# Minibinder substitutions against a Halobacteriales acyl dehydratase

Target, acyl dehydratase from Halobacteriales: MFVHDSYGAVTTGERVQLWSYELTGEGIRSFAERYDPQGFHLSDNPDGPFGGLVASGWQTAAVTMRLLVEGYLQEAHTVGSLGLDGLRWPEPVRPGDRLSATLTLGEKEPFDEGRGLVHQEIETHNQDDEQVLWVDALTLYPREP

Starting minibinder: SFRLLDNPELAARLVAASREILEHDDDPAARTIARRLAEAIESGDQQDANVGYEPYVRLMARR

This is the structural model for those sequences.
């Protein structure tokens, strides 16, 4: 159990299991039409480079962000983001895939008088335990609750 | 190892408690935990039901 209301309350190596989310073909196409309208994100073409419809990597990141909000950020006290140190999409996401995520609280470093920086490492896997996303998010926590 | 849905009495109590939270609590974290836990139990989703138990216990410890 965690109570992450400050930078000092975060322990490096601590892990939080997050919820799951199922992607549908309709959801994949809808996201792609708005944000990433490449052919292999819009139609299920067996002769395409992925052998069928795959989700945009940006959708996988958005779903991962939703899981982080639901399972962690609504309870934690964070005060900003500096972006990402890394983002990887090791395996594609396909219609019907069920994504689960795990947060690992990574390295900590001072930032300024009122805030500390914590690396939020997130791994997202499908139902076959294949990794579909890795991200290292740079998140600011207040030094005092 | 932990399988919340193999305990139907506990599962039923958690759904009832979750409905009370959704009816009366405006805290976004409380509402998210209650919604996700009740959805998982009612749909037979063992994985998400198990994931939701610790957040629920944590929520109750704060009250």
């Amino acid at each position: 159990m965690f109570v992450h209301d400050s930078y000092g309350a975060v322990t490096t190596g601590e892990r939080v299991q997050l919820w799951s989310y199922e992607l549908t073909g309709e959801g994949i196409r809808s996201f792609a039409e708005r944000y990433d309208p490449q052919g292999f994100h819009l139609s299920d073409n067996p002769d395409g480079p992925f052998g069928g419809l795959v989700a945009s990597g940006w959708q996988t990141a958005a779903v991962t962000m939703r899981l982080l909000v639901e399972g962690y950020l609504q309870e934690a006290h964070t005060v900003g983001s500096l972006g990402l140190d890394g983002l990887r999409w090791p395996e594609p996401v396909r219609p019907g895939d069920r994504l689960s995520a795990t947060l690992t609280l990574g390295e900590k470093e001072p930032f300024d008088e009122g805030r500390g920086l914590v690396h939020q490492e997130i791994e997202t896997h499908n139902q076959d335990d294949e990794q579909v996303l890795w991200v290292d998010a740079l998140t600011l926590y207040p030094r005092e609750p | 190892s932990f399988r919340l849905l193999d305990n139907p009495e506990l599962a039923a109590r958690l759904v009832a408690a979750s409905r009370e939270i959704l009816e009366h609590d405006d805290d976004p974290a409380a509402r998210t935990i209650a919604r996700r836990l009740a959805e998982a139990i009612e749909s037979g989703d063992q994985q998400d039901a198990n994931v939701g138990y610790e957040p629920y216990v944590r929520l109750m410890a704060r009250r």

All structures and binding outcomes here are computed predictions, with no affinity measurements behind them.

## Candidate 1

D45F, D48N and R58Q were predicted to weaken binding greatly relative to the starting design, the initial baseline. The complex could not be modelled reliably. In the baseline, binder Asp45, in a loop, and Asp48, in helix 3, formed salt bridges with target Arg98, while binder Arg58 paired with target Glu75. Every replacement was neutral, so lost charge pairing was a plausible cause.

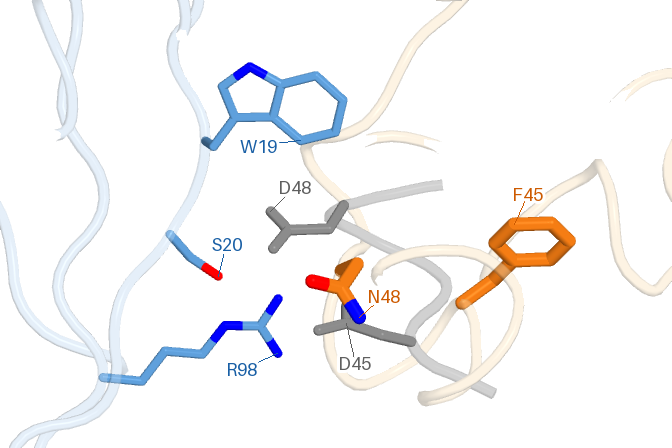
D48N and D45F overlaid on the baseline pose near target Trp19, Ser20 and Arg98, with old side chains gray, new ones orange and target residues blue. Throughout, dashed lines are the polar contacts of just the one model drawn; some don't hold up in repeat predictions, and the text doesn't count them.

## Candidate 2

With A29N and E54R, predicted binding was much weaker, and the binder's placement became uncertain. Its Ala29, in helix 2, had rested against target Gln74, and its Glu54, in helix 3, had touched target Met1 and hydrogen-bonded to that residue's backbone. Crowding at position 29 or the charge reversal at 54 could have been responsible.

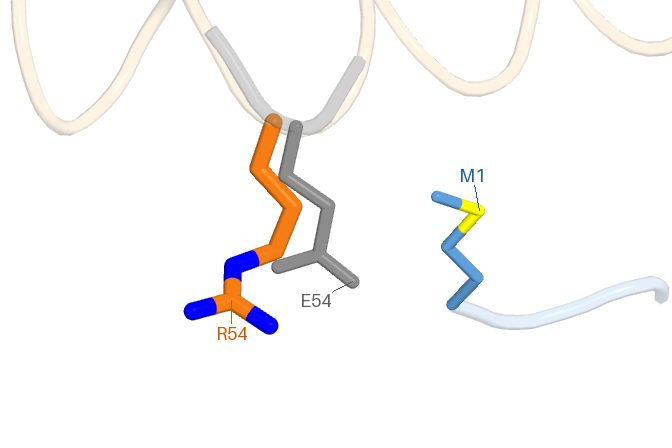
E54R overlaid on the baseline pose beside target Met1.

## Candidate 3

P28G and R35H, both in helix 2, were expected to hurt binding severely. No dependable pose emerged. Binder Pro28 had only grazed target Gln74, but Arg35 had formed a salt bridge with target Glu70, despite the nearby positive charge of target Arg66. Histidine, shorter and mostly neutral, would struggle to keep that bridge, and glycine may have loosened the helix.

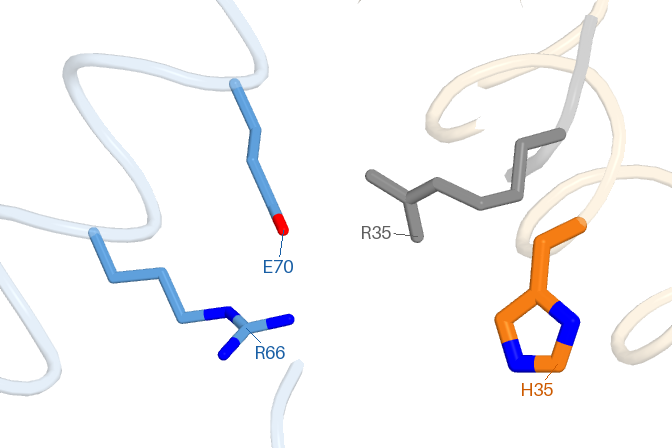
R35H with target Arg66 and Glu70.

## Candidate 4

The candidate carrying T32S, D48Y and E54D was predicted to bind far worse, with no trustworthy arrangement of the chains. Binder Thr32 had lain against target Glu70 and hydrogen-bonded to Gln74; serine kept the hydroxyl but lacked the methyl. Binder Asp48 had engaged target Trp19, Ser20 and Arg98, a polar site where a bulky, uncharged tyrosine seemed a poor fit. E54D also shortened the binder's reach toward target Met1, and the effects could not be separated.

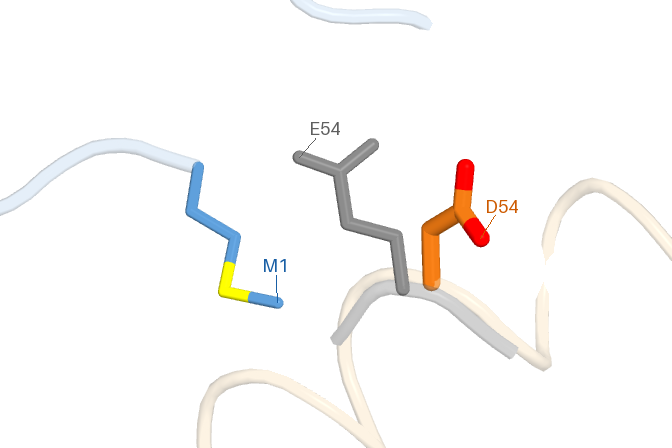
E54D overlaid on the baseline pose next to target Met1.

## Candidate 5

R36W, L37M and D48A made predicted binding much weaker and left the pose unresolved. From helix 2, binder Arg36 had lain against target Trp19, hydrogen-bonded to the Ser20 backbone and paired with Glu70, linking a target strand and helix. Tryptophan could not supply that charge, and alanine removed binder Asp48's polar bonds to target Ser20 and Arg98. These losses probably mattered more than replacing binder Leu37, which only brushed target Trp19.

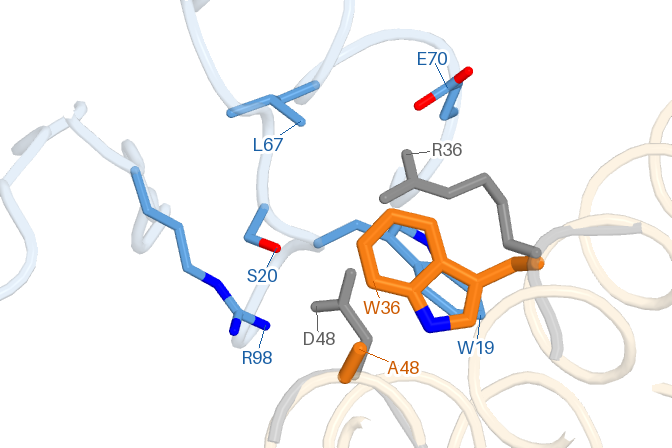
R36W and D48A overlaid on the baseline pose among target Trp19, Ser20, Glu70 and Arg98.

## Candidate 6

A29S alone was predicted to strengthen binding, and the candidate became the baseline. Binder Ser29 sat against target Gln74 just as alanine had. Elsewhere, binder Gln47 gained a hydrogen bond to target Arg98, while binder Glu54 and Val57 lost their packing against target Met1. A small hydroxyl may have suited the polar surroundings, but the contacts at position 29 did not explain the gain.

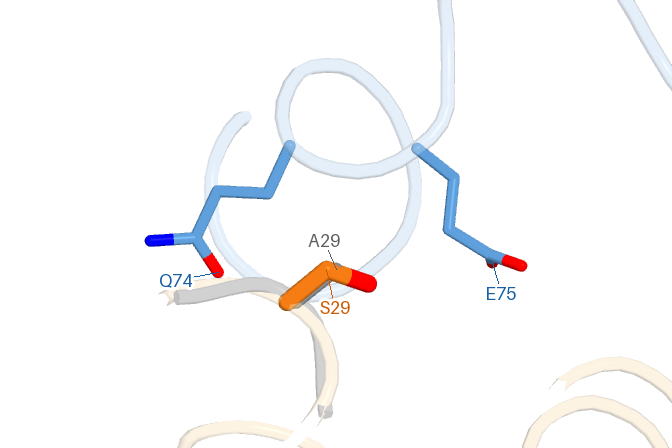
A29S beside target Gln74 and Glu75.

## Candidate 7

Predicted binding was stronger with S43A, Q47R and P55L, and all three were carried forward. In helix 3, binder Gln47 had hydrogen-bonded to target Arg98. Arg47 instead bonded to target Gln17 and the backbones of Leu18 and Ala101 while lying against Ser100, a good use of arginine's length and multiple hydrogen-bond donors. Binder Pro55 had scarcely reached target Glu75, whereas Leu55 nestled against the aromatic target residues Phe2 and Trp19. Binder position 43 made no lasting target contact either way.

Binder Ser29 also gained a hydrogen bond to target Glu75, and binder Arg58 one to the target Phe2 backbone. At target Met1, binder Val57 regained contact and Glu54 lost its hydrogen bond. Arg47 and Leu55 both looked useful, though neither was tested alone.

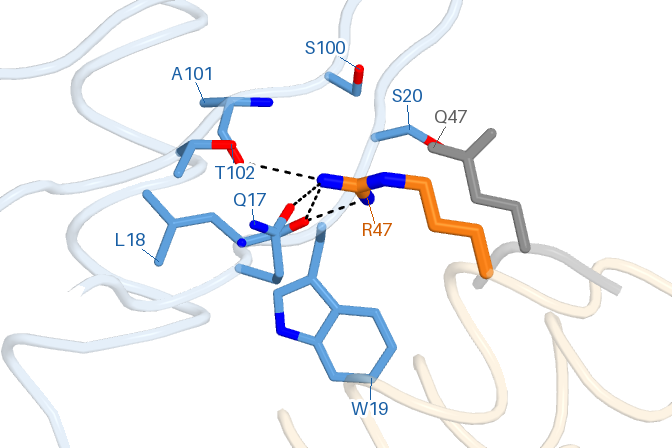
Q47R among target Gln17, Leu18, Ser100 and Ala101.

## Candidate 8

R36H with L37F was predicted to weaken binding sharply. The binder found no convincing position. Histidine probably could not span target Ser20 and Glu70 as binder Arg36 had, although the larger phenylalanine at binder position 37, near target Trp19, may also have disturbed the fit.

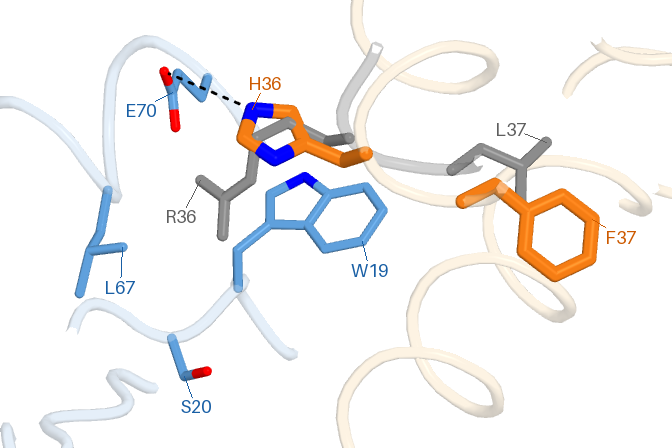
R36H and L37F near target Trp19, Ser20 and Glu70.

## Candidate 9

Binding was expected to suffer badly from R36Y, D45N and V51L, and the modelled complex was unreliable. The first two substitutions removed the charges behind the binder's salt bridges from position 36 to target Glu70 and from 45 to target Arg98. The third enlarged binder Val51, which had fitted against target Gln17, Leu18 and Trp19 from helix 3. Any of these could have contributed.

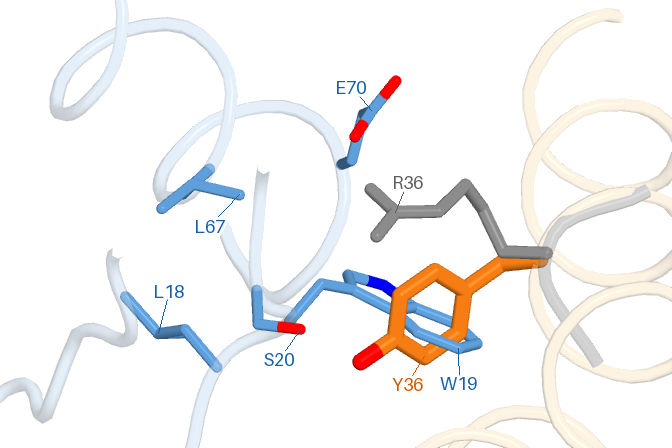
R36Y overlaid on the baseline pose near target Trp19, Ser20 and Glu70.

## Candidate 10

S29A, R36Y and R47Q together were predicted to bind far worse, without a credible pose. The reversions gave up binder Ser29's hydrogen bond to target Glu75 and binder Arg47's bonds to the target strands. Since Ala29 and Gln47 had both been compatible with a defined starting complex, suspicion fell mainly on the loss of Arg36.

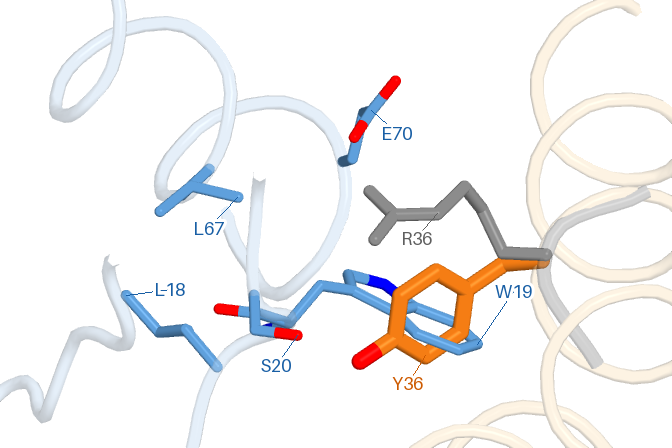
R36Y overlaid on the baseline pose, with target Leu18, Trp19, Ser20 and Glu70.

## Candidate 11

For S29H, R47K and D48M, predicted binding was far weaker. Binder His29 hydrogen-bonded to target Gln74 and Glu75, but Lys47 merely touched target Gln17, losing arginine's hydrogen bonds. Binder Met48 still lay against target Trp19 and Ser20, without aspartate's bonds to Ser20 and Arg98.

The binder also lost the bond from Thr32 to target Gln74 and the bridge from Asp45 to target Arg98, while Leu55 gained contact with target Glu75. Nonpolar contact apparently could not replace the polar network.

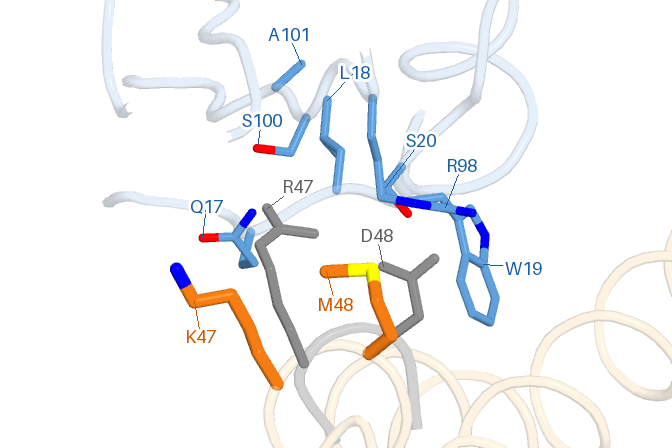
D48M and R47K with target Gln17, Trp19, Ser20 and Arg98.

## Candidate 12

E54T left predicted binding essentially unchanged and was not kept. Binder Glu54 had by then only skimmed target Met1, and threonine sat more fully against it. Neither that contact nor the glutamate's charge seemed to matter much in this baseline.

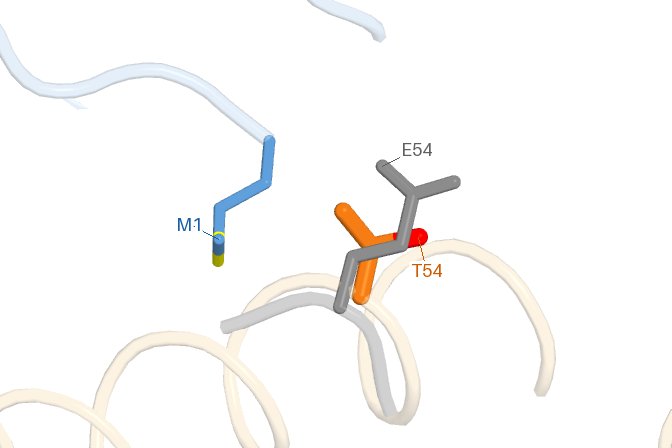
E54T beside target Met1.

## Candidate 13

On its own, V51M was predicted to weaken binding greatly. Binder Met51 touched the same target residues as valine: Gln17, Leu18 and Trp19. However, binder Ser29 lost its packing against target Gln74, Arg47 its bond to the target Ala101 backbone, and Asp48 its packing against target Ser20. The longer side chain may have wedged the binder slightly away, suggesting that this site needed a compact residue.

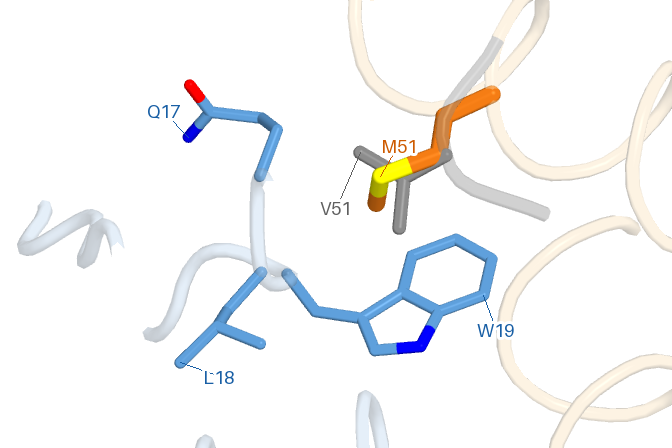
V51M against target Gln17, Leu18 and Trp19.

## Candidate 14

P28L, S29N and V51H were expected to hurt binding substantially, and no pose could be trusted. Histidine put a larger, polar ring in binder Val51's place against the target strand, consistent with the suspected size limit. Yet Leu28 and Asn29 also added bulk to the binder near target Gln74, where Ser29 had sat while bonding to Glu75, so the cause remained open.

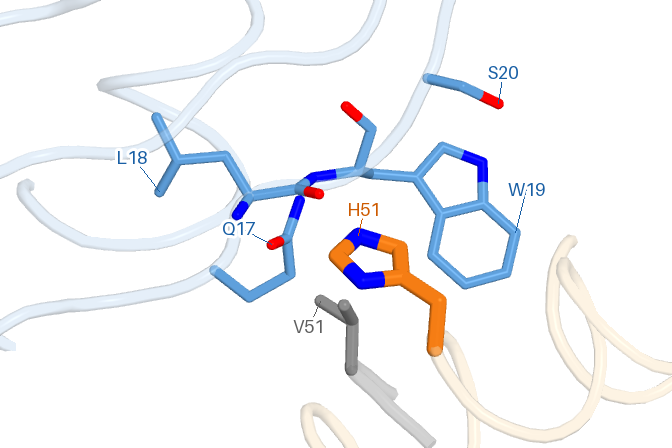
V51H near target Gln17, Leu18, Trp19 and Ser20.

## Candidate 15

With R36E and L55Y, the binder was predicted to bind much worse and had no well-defined placement. Glutamate at binder position 36 would face target Glu70 with a like charge, turning attraction into repulsion. Tyrosine may also have been too large for the spot binder Leu55 occupied against target Phe2 and Trp19.

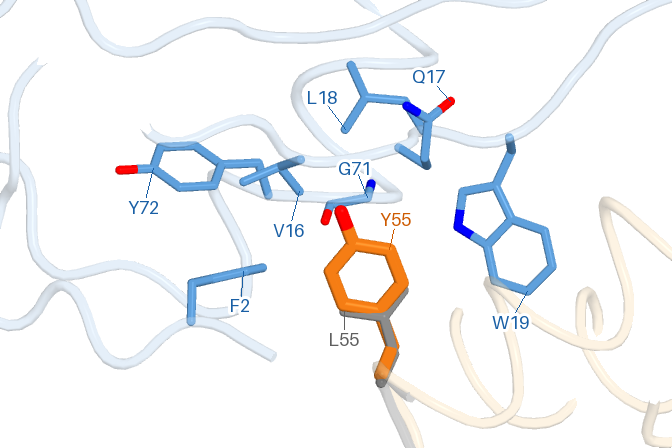
L55Y overlaid on the baseline pose near target Phe2, Trp19 and Gly71.

## Candidate 16

D27E and V57R were predicted to strengthen binding, and both were kept. The contacts offered no clear reason. Binder Asp27, in a loop, had made no persistent target contact, and Glu27 brought a like charge near target Glu75. In helix 3, binder Val57 had rested against target Met1, which Arg57 hardly reached. An effect on the binder's own fold was possible but untested.

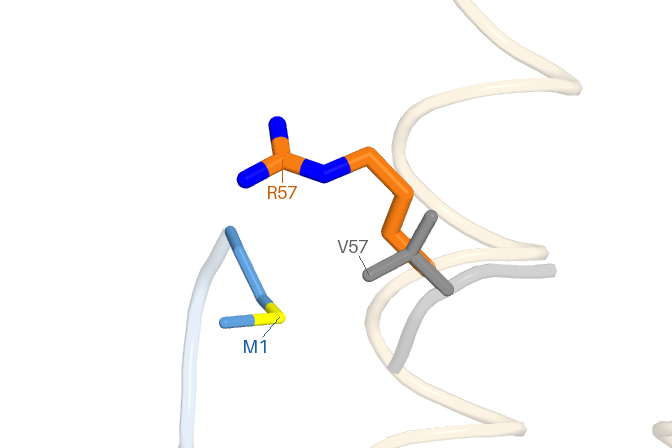
V57R beside target Met1.

## Final design

Candidate 16 was the best overall, with far stronger predicted binding than the start and a confidently modelled interface. It carried D27E, A29S, S43A, Q47R, P55L and V57R.

Final sequence: SFRLLDNPELAARLVAASREILEHDDEPSARTIARRLAEAIEAGDQRDANVGYELYRRLMARR

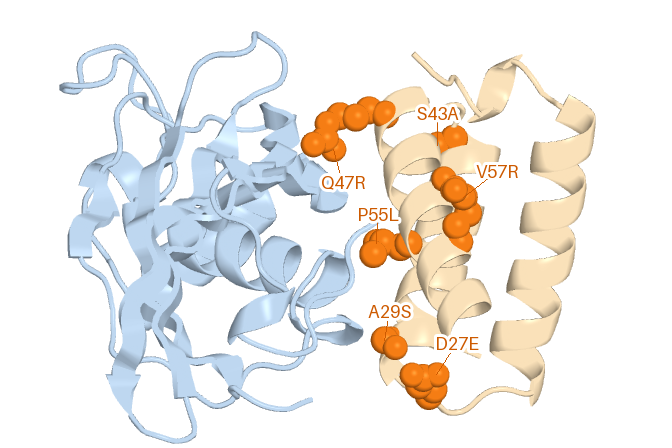
The whole final complex, with the target pale blue, the binder pale orange and side chains differing from the start as orange spheres.

## What the predictions favored

Against the target strands, the predictions favored binder Arg47 for backbone hydrogen bonds, Asp48 for bonding to target Ser20, and both Asp45 and Asp48 for pairing with target Arg98. The nonpolar contacts favored a compact Val51 against target residues 17 to 19 and an aliphatic Leu55 against target Phe2 and Trp19.

Along the target helices, the preferred design paired binder Arg35 and Arg36 with target Glu70, and binder Arg58 and Arg62 with target Glu75. Small hydroxyl side chains, binder Ser29 and Thr32, served target Glu75 and Gln74. Contact with target Met1 from binder positions 54 and 57 appeared less important.

The changes to avoid were replacing binder Arg36 or Asp48, removing salt bridges, and enlarging Val51. Only the last was isolated, through V51M; the other warnings rested on combined substitutions.